# Antibody Fv designs against a Chlorobaculum KTSC domain protein

The target was a KTSC domain-containing protein from Chlorobaculum, possibly a single domain of it.

Target sequence: MIPYKNIHRLSSILAYELGDESIRIEFVSGAVREYTYANVGRDHVEAMKKCATKGKGLGSYVMKNERHFIALREMRAAQKNT

Starting Fv: VH: DVQLQESGPSLVKPSQTLSLTCSVTGDSSTEAEWSWIRKFPGNRLEYMGFVNFAGDTEYNPSLKSRISITRDTSKNQYYLDLNSVTTEDTATYYCANNPFEYWGQGTLVTVSA VL: DIVLTQSPATLSVTPGNSVSLSCRASQSVGLFLHWYQQKSHESPRLLIKYAKILASGIPSRFSGSGSGTDFTLSINSVETEDFGMYFCQQLNSLPATFGGGTKLEIK

The site covered a helical stretch from Val62 to Ala78, strand residues Phe27, Ala31, Arg33 and Tyr35, and loop residues Ser12 and Ser29. Target residues carry no prefix here, while H: and L: mark the antibody's heavy and light chains, each numbered sequentially.

All structures and binding outcomes were predictions, with no affinity measurements behind them. Each design was made from and compared with the template, the best design up to that point. The first template was the starting Fv, which had no reliably modelled binding pose.

## H:Phe53Leu

H:Phe53, in CDR-H2, had no assignable contacts. The design came out behind in the prediction and was dropped. It also lacked a reliable pose, so contacts could not explain the difference.

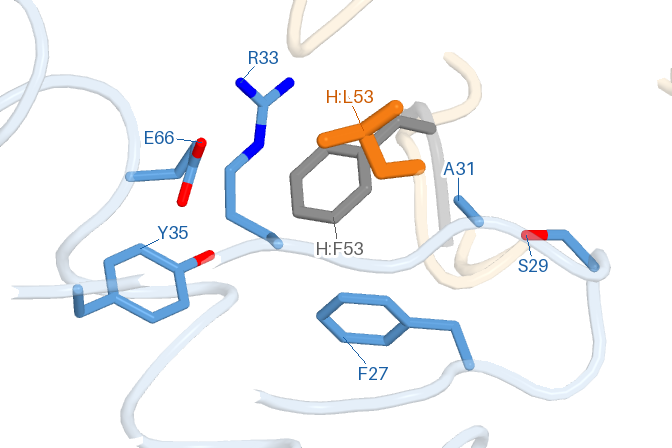
H:Phe53Leu with target Phe27, Arg33 and Glu66, showing the old side chain in gray, the new in orange and target residues in blue. The close-ups each come from a single predicted structure, whose polar contacts are dashed; the description keeps to bonds found in a majority of the models.

## H:Ala32Gly

The contacts of H:Ala32, in CDR-H1, were likewise unknown. Removing its methyl group was predicted to be neutral, and the template was unchanged. The glycine made no consistent target contact.

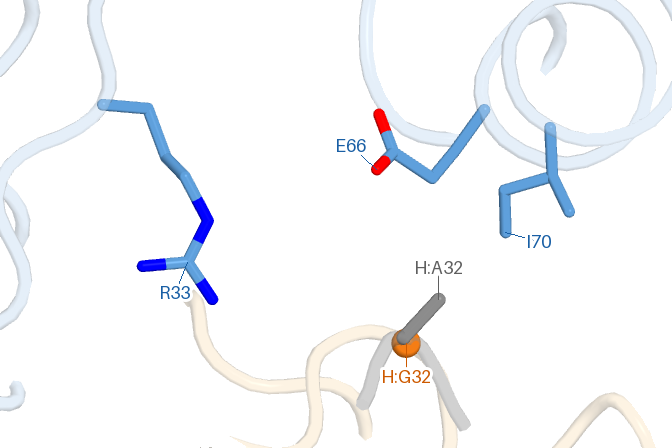
H:Ala32Gly with target Arg33, Glu66 and Ile70.

## H:Glu58Asp and L:Phe32Leu

Neither H:Glu58 (CDR-H2) nor L:Phe32 (CDR-L1) had known partners. The design outperformed the template in silico and replaced it. L:Leu32 packed against His68 and Ala71, while H:Asp58 had no regular contact. Leucine may have fitted the helix better than a rigid ring, although neither substitution was tested alone.

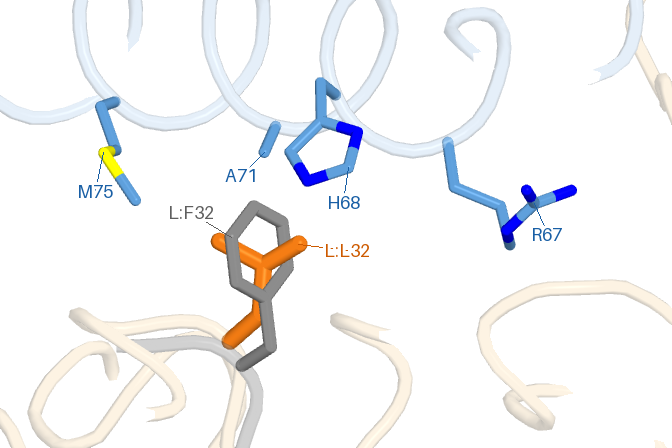
L:Phe32Leu with target Arg67, His68 and Ala71.

## H:Thr57Leu and L:Leu32Ser

H:Thr57 grazed Met63, and L:Leu32 lay against His68 and Ala71. This design was expected to be a weaker binder and was set aside. Its pose became uncertain, perhaps because small, polar serine could not replace leucine's packing, though H:Leu57 may have contributed.

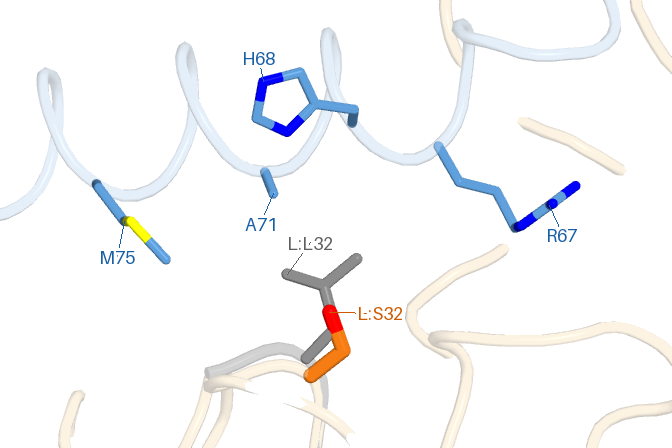
L:Leu32Ser with target Arg67, His68 and Ala71.

## H:Phe50Tyr, L:Leu31Trp, L:Tyr50Arg and L:Leu91Pro

H:Phe50 brushed Met63 and Arg67. L:Leu31 packed against Met75, L:Tyr50 against Ala71, Glu74 and Met75, and L:Leu91 against Arg67. The combination was predicted to be strongly deleterious and was discarded. No dependable pose remained. Changing the size, charge or backbone freedom of several packing residues at once probably spoiled the fit.

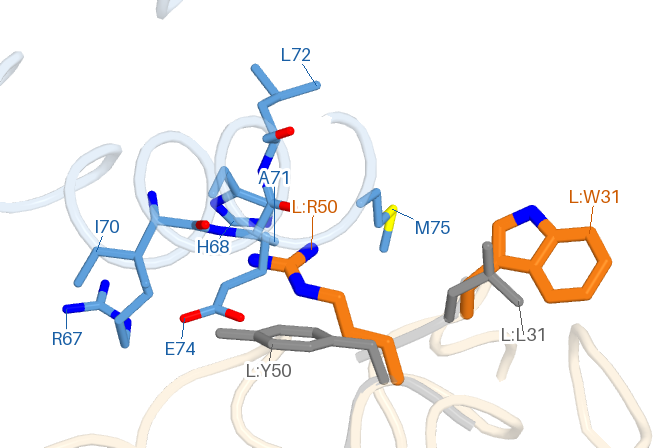
L:Tyr50Arg and L:Leu31Trp, superimposed on the template's pose, with target Ala71, Glu74 and Met75.

## H:Phe50Leu

H:Phe50, in CDR-H2, had only glancing contact with Met63 and Arg67. The design came out far ahead in the prediction and became the template.

H:Leu50 packed against Met63. Packing also appeared between H:Asn52 and Met63, H:Glu33 and Glu66, and H:Phe53 and Val62. H:Asp56 left Met63, and H:Phe53 lost a backbone hydrogen bond to Ser29. The smaller, still hydrophobic side chain probably suited the flexible methionine and let the heavy chain settle against the helix.

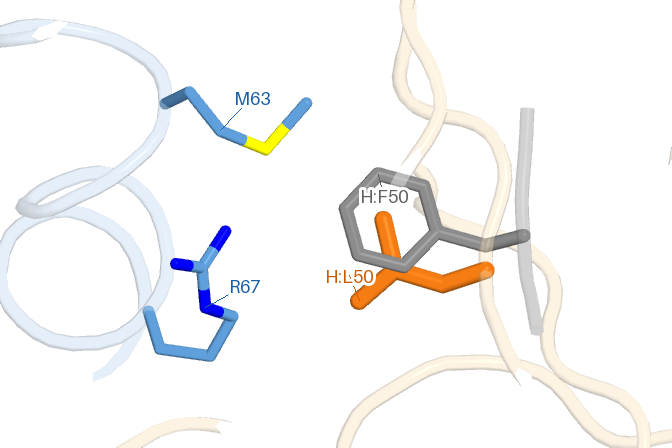
H:Phe50Leu with target Met63 and Arg67.

## H:Ser29Ile and H:Pro99Asn

Neither H:Ser29 (CDR-H1) nor H:Pro99 (CDR-H3) touched the target consistently. The pair was predicted to be beneficial and was carried forward. H:Ile29 made no lasting contact, but H:Asn99 just reached Glu74, and H:Asn98 now packed against Ile70. Replacing proline may have relaxed the loop and offered the acid a polar partner, though the substitutions were not separated.

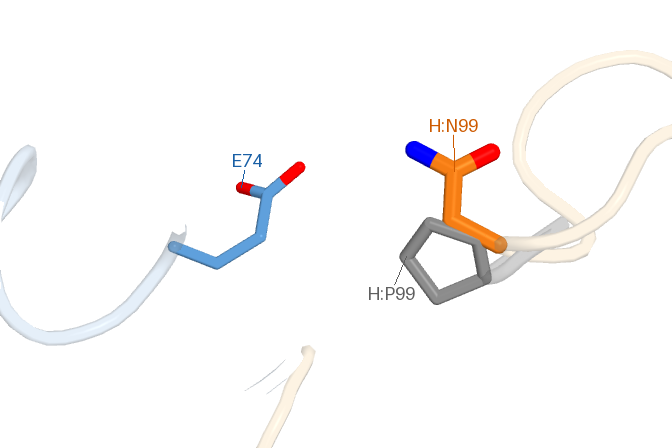
H:Pro99Asn with target Glu74.

## H:Phe53Leu on the updated template

H:Phe53 now packed against Phe27, Arg33, Val62 and Glu66. The design underperformed badly in silico and was rejected. Leucine kept Phe27 and Glu66 but lost Arg33 and Val62, despite a new backbone hydrogen bond from H:Glu31 to Arg33. A broad aromatic ring seemed necessary to fill this space between strands and helix, consistent with the same substitution in the starting Fv.

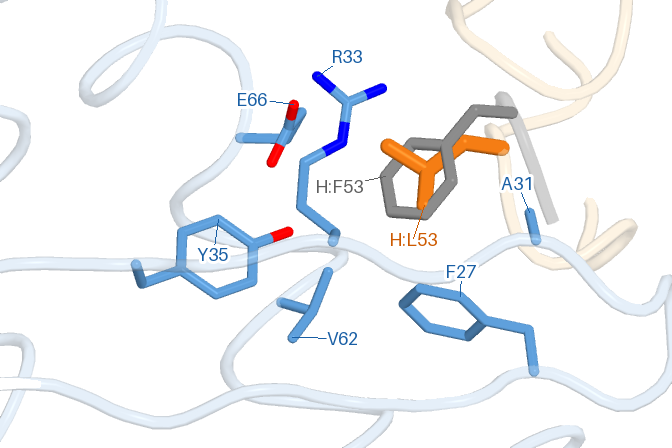
H:Phe53Leu with target Phe27, Arg33, Val62 and Glu66.

## H:Glu33Asp, H:Leu50Glu, H:Phe53Leu and H:Asp58Asn

H:Glu33 packed against Glu66 and formed a salt bridge with Arg67. H:Leu50 and H:Asp58 rested on Met63, and H:Phe53 held the contacts just described. The set was predicted to be severely damaging and was not kept. The pose could no longer be resolved. H:Phe53Leu alone had been costly in the prediction, and a charge beside Met63 or a shorter reach toward Arg67 may have added to the harm.

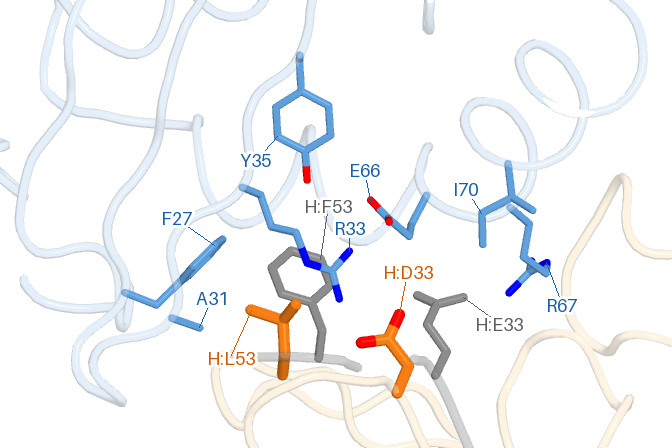
H:Phe53Leu and H:Glu33Asp with target Phe27, Arg33, Glu66 and Arg67.

## H:Ala32Gly, L:Gly30Glu, L:Leu31Gly and L:Ile53Met

H:Ala32 and L:Gly30 had no stable contacts. L:Leu31 packed against Met75, and L:Ile53 against Met75 and Ala78. The design was expected to be a stronger binder and took over as the template.

H:Gly32 grazed Arg33, L:Glu30 grazed His68, L:Gly31 lost contact, and L:Met53 retained only Met75. Elsewhere, L:Leu32 reached Arg67, L:Tyr50 hydrogen-bonded to Glu74, and the H:Ala54 backbone bonded to Ser29. H:Asn52 left Met63, H:Phe53 left Val62, and L:Asn92 lost a backbone hydrogen bond to His68. A small overall repositioning may explain the gain, which could not be assigned to one substitution.

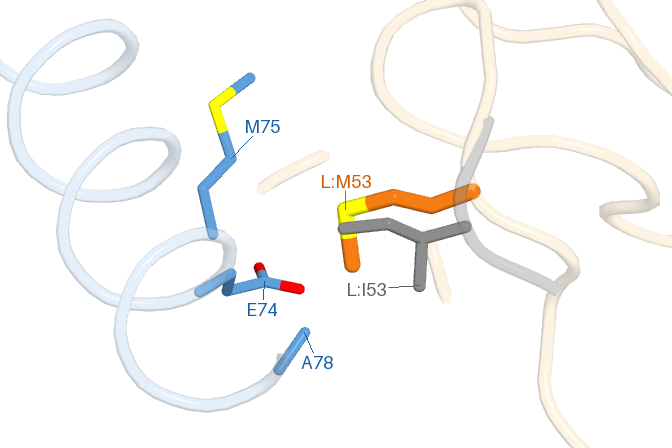
L:Ile53Met with target Glu74, Met75 and Ala78.

## L:Leu91Glu and L:Leu94Trp

Both CDR-L3 leucines packed against Arg67, and L:Leu94 also touched Met63. The design came out far behind in the prediction, so the template stood.

Both new residues still packed against Arg67, and L:Glu91 added a salt bridge to it, but L:Trp94 lost Met63. Contacts shifted elsewhere too: H:Asn52 and H:Asp56 reached Met63, H:Phe53 exchanged Glu66 for Ala31, H:Ala54 lost its bond to Ser29, and L:Leu32 left Arg67. The cost of burying an acid, the bulk of tryptophan, or both may have outweighed the new ion pair.

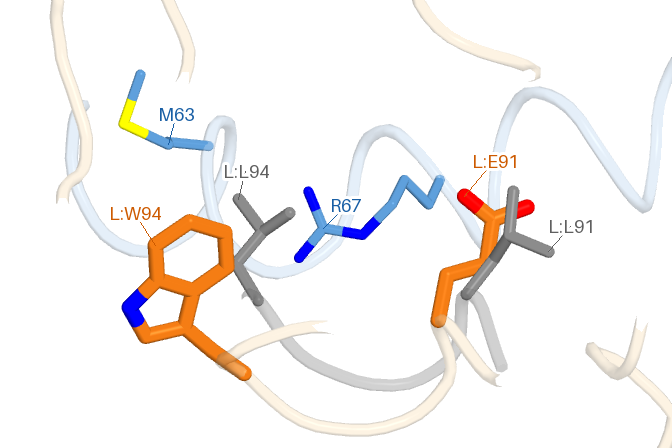
L:Leu91Glu and L:Leu94Trp with target Met63 and Arg67.

## H:Phe100Thr

H:Phe100, in CDR-H3, had no persistent target contact. The substitution was predicted to be tolerated, without a gain, and was not adopted. Threonine did not engage the target either, which probably explained the result, although H:Phe53 picked up Ala31.

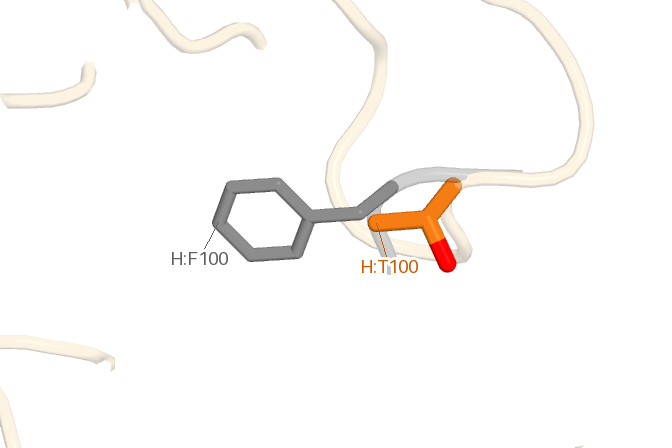
Close-up of H:Phe100Thr, with no target residue near enough to draw.

## H:Thr30Ser and L:Lys52Ser

H:Thr30 (CDR-H1) and L:Lys52 (CDR-L2) had no regular partners on the target. The design came out level in the prediction, leaving the template in place. Neither serine found a partner. The backbone hydrogen bond between H:Ala54 and Ser29 disappeared, suggesting it was dispensable.

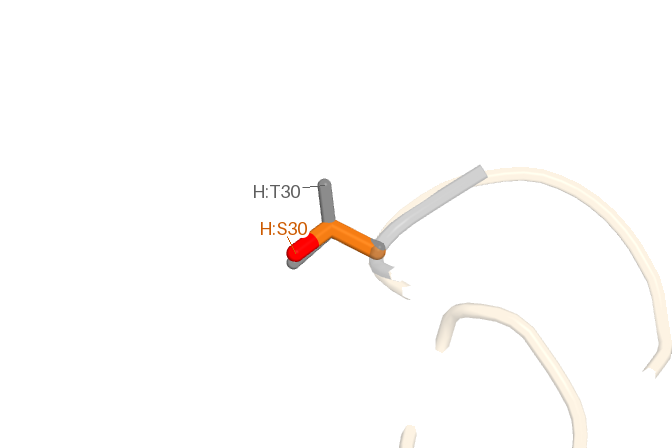
Close-up of H:Thr30Ser, with no target residue in range.

## L:Lys52Ser and L:Leu54Arg

Neither CDR-L2 residue engaged the target. The pair was predicted to be neutral and was not retained. The replacements also made no consistent contact, so moving the positive charge probably mattered little.

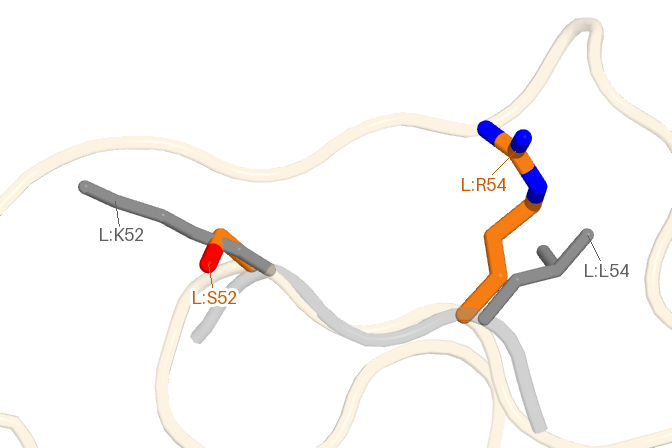
Close-up of L:Lys52Ser and L:Leu54Arg, with no target residue close enough to show.

## H:Glu101Gly and L:Ala55Met

H:Glu101 (CDR-H3) sat near the like-charged Glu74, while L:Ala55 (CDR-L2) had no steady partner. The design performed about as well as the template in silico, and the template was kept. Neither replacement contacted the target consistently. The repulsion may have been weak, or its removal offset by other effects.

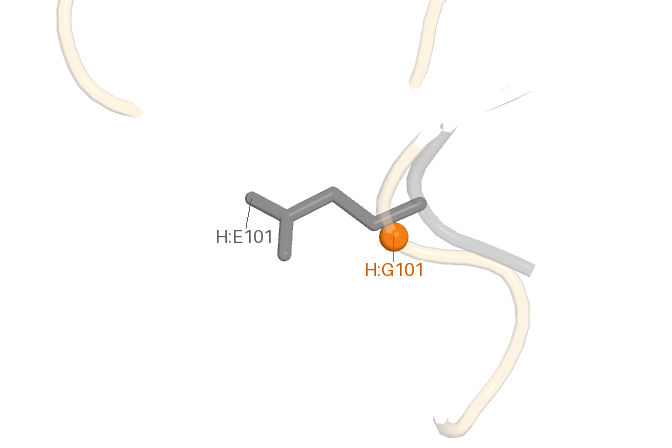
Close-up of H:Glu101Gly and L:Ala55Met, with no target residue nearby.

## The resulting design

The best design carried H:Ser29Ile, H:Ala32Gly, H:Phe50Leu, H:Glu58Asp, H:Pro99Asn, L:Gly30Glu, L:Leu31Gly, L:Phe32Leu and L:Ile53Met. It came out far ahead of the starting Fv in the prediction, with a confidently modelled interface.

Final Fv: VH: DVQLQESGPSLVKPSQTLSLTCSVTGDSITEGEWSWIRKFPGNRLEYMGLVNFAGDTDYNPSLKSRISITRDTSKNQYYLDLNSVTTEDTATYYCANNNFEYWGQGTLVTVSA VL: DIVLTQSPATLSVTPGNSVSLSCRASQSVEGLLHWYQQKSHESPRLLIKYAKMLASGIPSRFSGSGSGTDFTLSINSVETEDFGMYFCQQLNSLPATFGGGTKLEIK

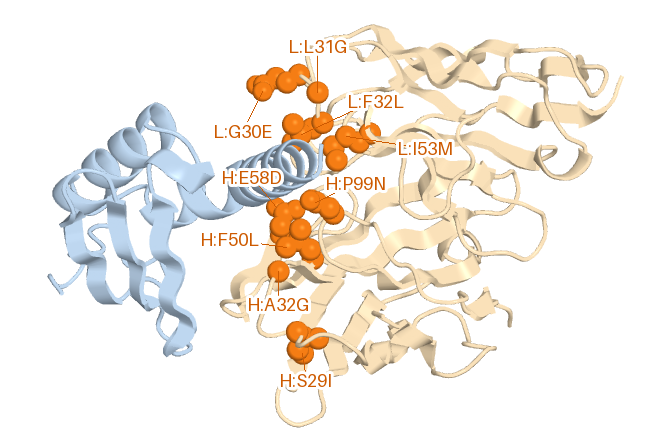
The final complex, with the target in pale blue, the Fv in pale orange and side chains differing from the start as orange spheres.

## What the predictions favored

The clearest preferences, each isolated by a single substitution, were for leucine over phenylalanine at H:50, against Met63, and phenylalanine over leucine at H:53, against Phe27, Arg33 and Glu66. Combined substitutions also pointed to medium-sized hydrophobic side chains along the helix: L:Leu32 against Arg67, His68 and Ala71, L:Leu91 against Arg67, and L:Leu94 against Met63 and Arg67. L:Tyr50 covered Ala71, Glu74 and Met75, with L:Met53 also on Met75.

Polar contacts accompanied this packing in the model, though none was tested alone. H:Glu31 paired with Arg33, H:Glu33 with Arg67, and framework L:Lys49 with Glu74. Hydrogen bonds joined H:Asn99 and L:Tyr50 to Glu74, L:Asn92 to His68, and H:Asp56 to Ser12.

The predictions argued against shrinking H:Phe53 and, less directly, against putting charged, small polar or bulky residues in place of the leucines at H:50, L:32, L:91 and L:94, even when a salt bridge resulted. Substitutions confined to positions that did not engage the target offered little predicted gain.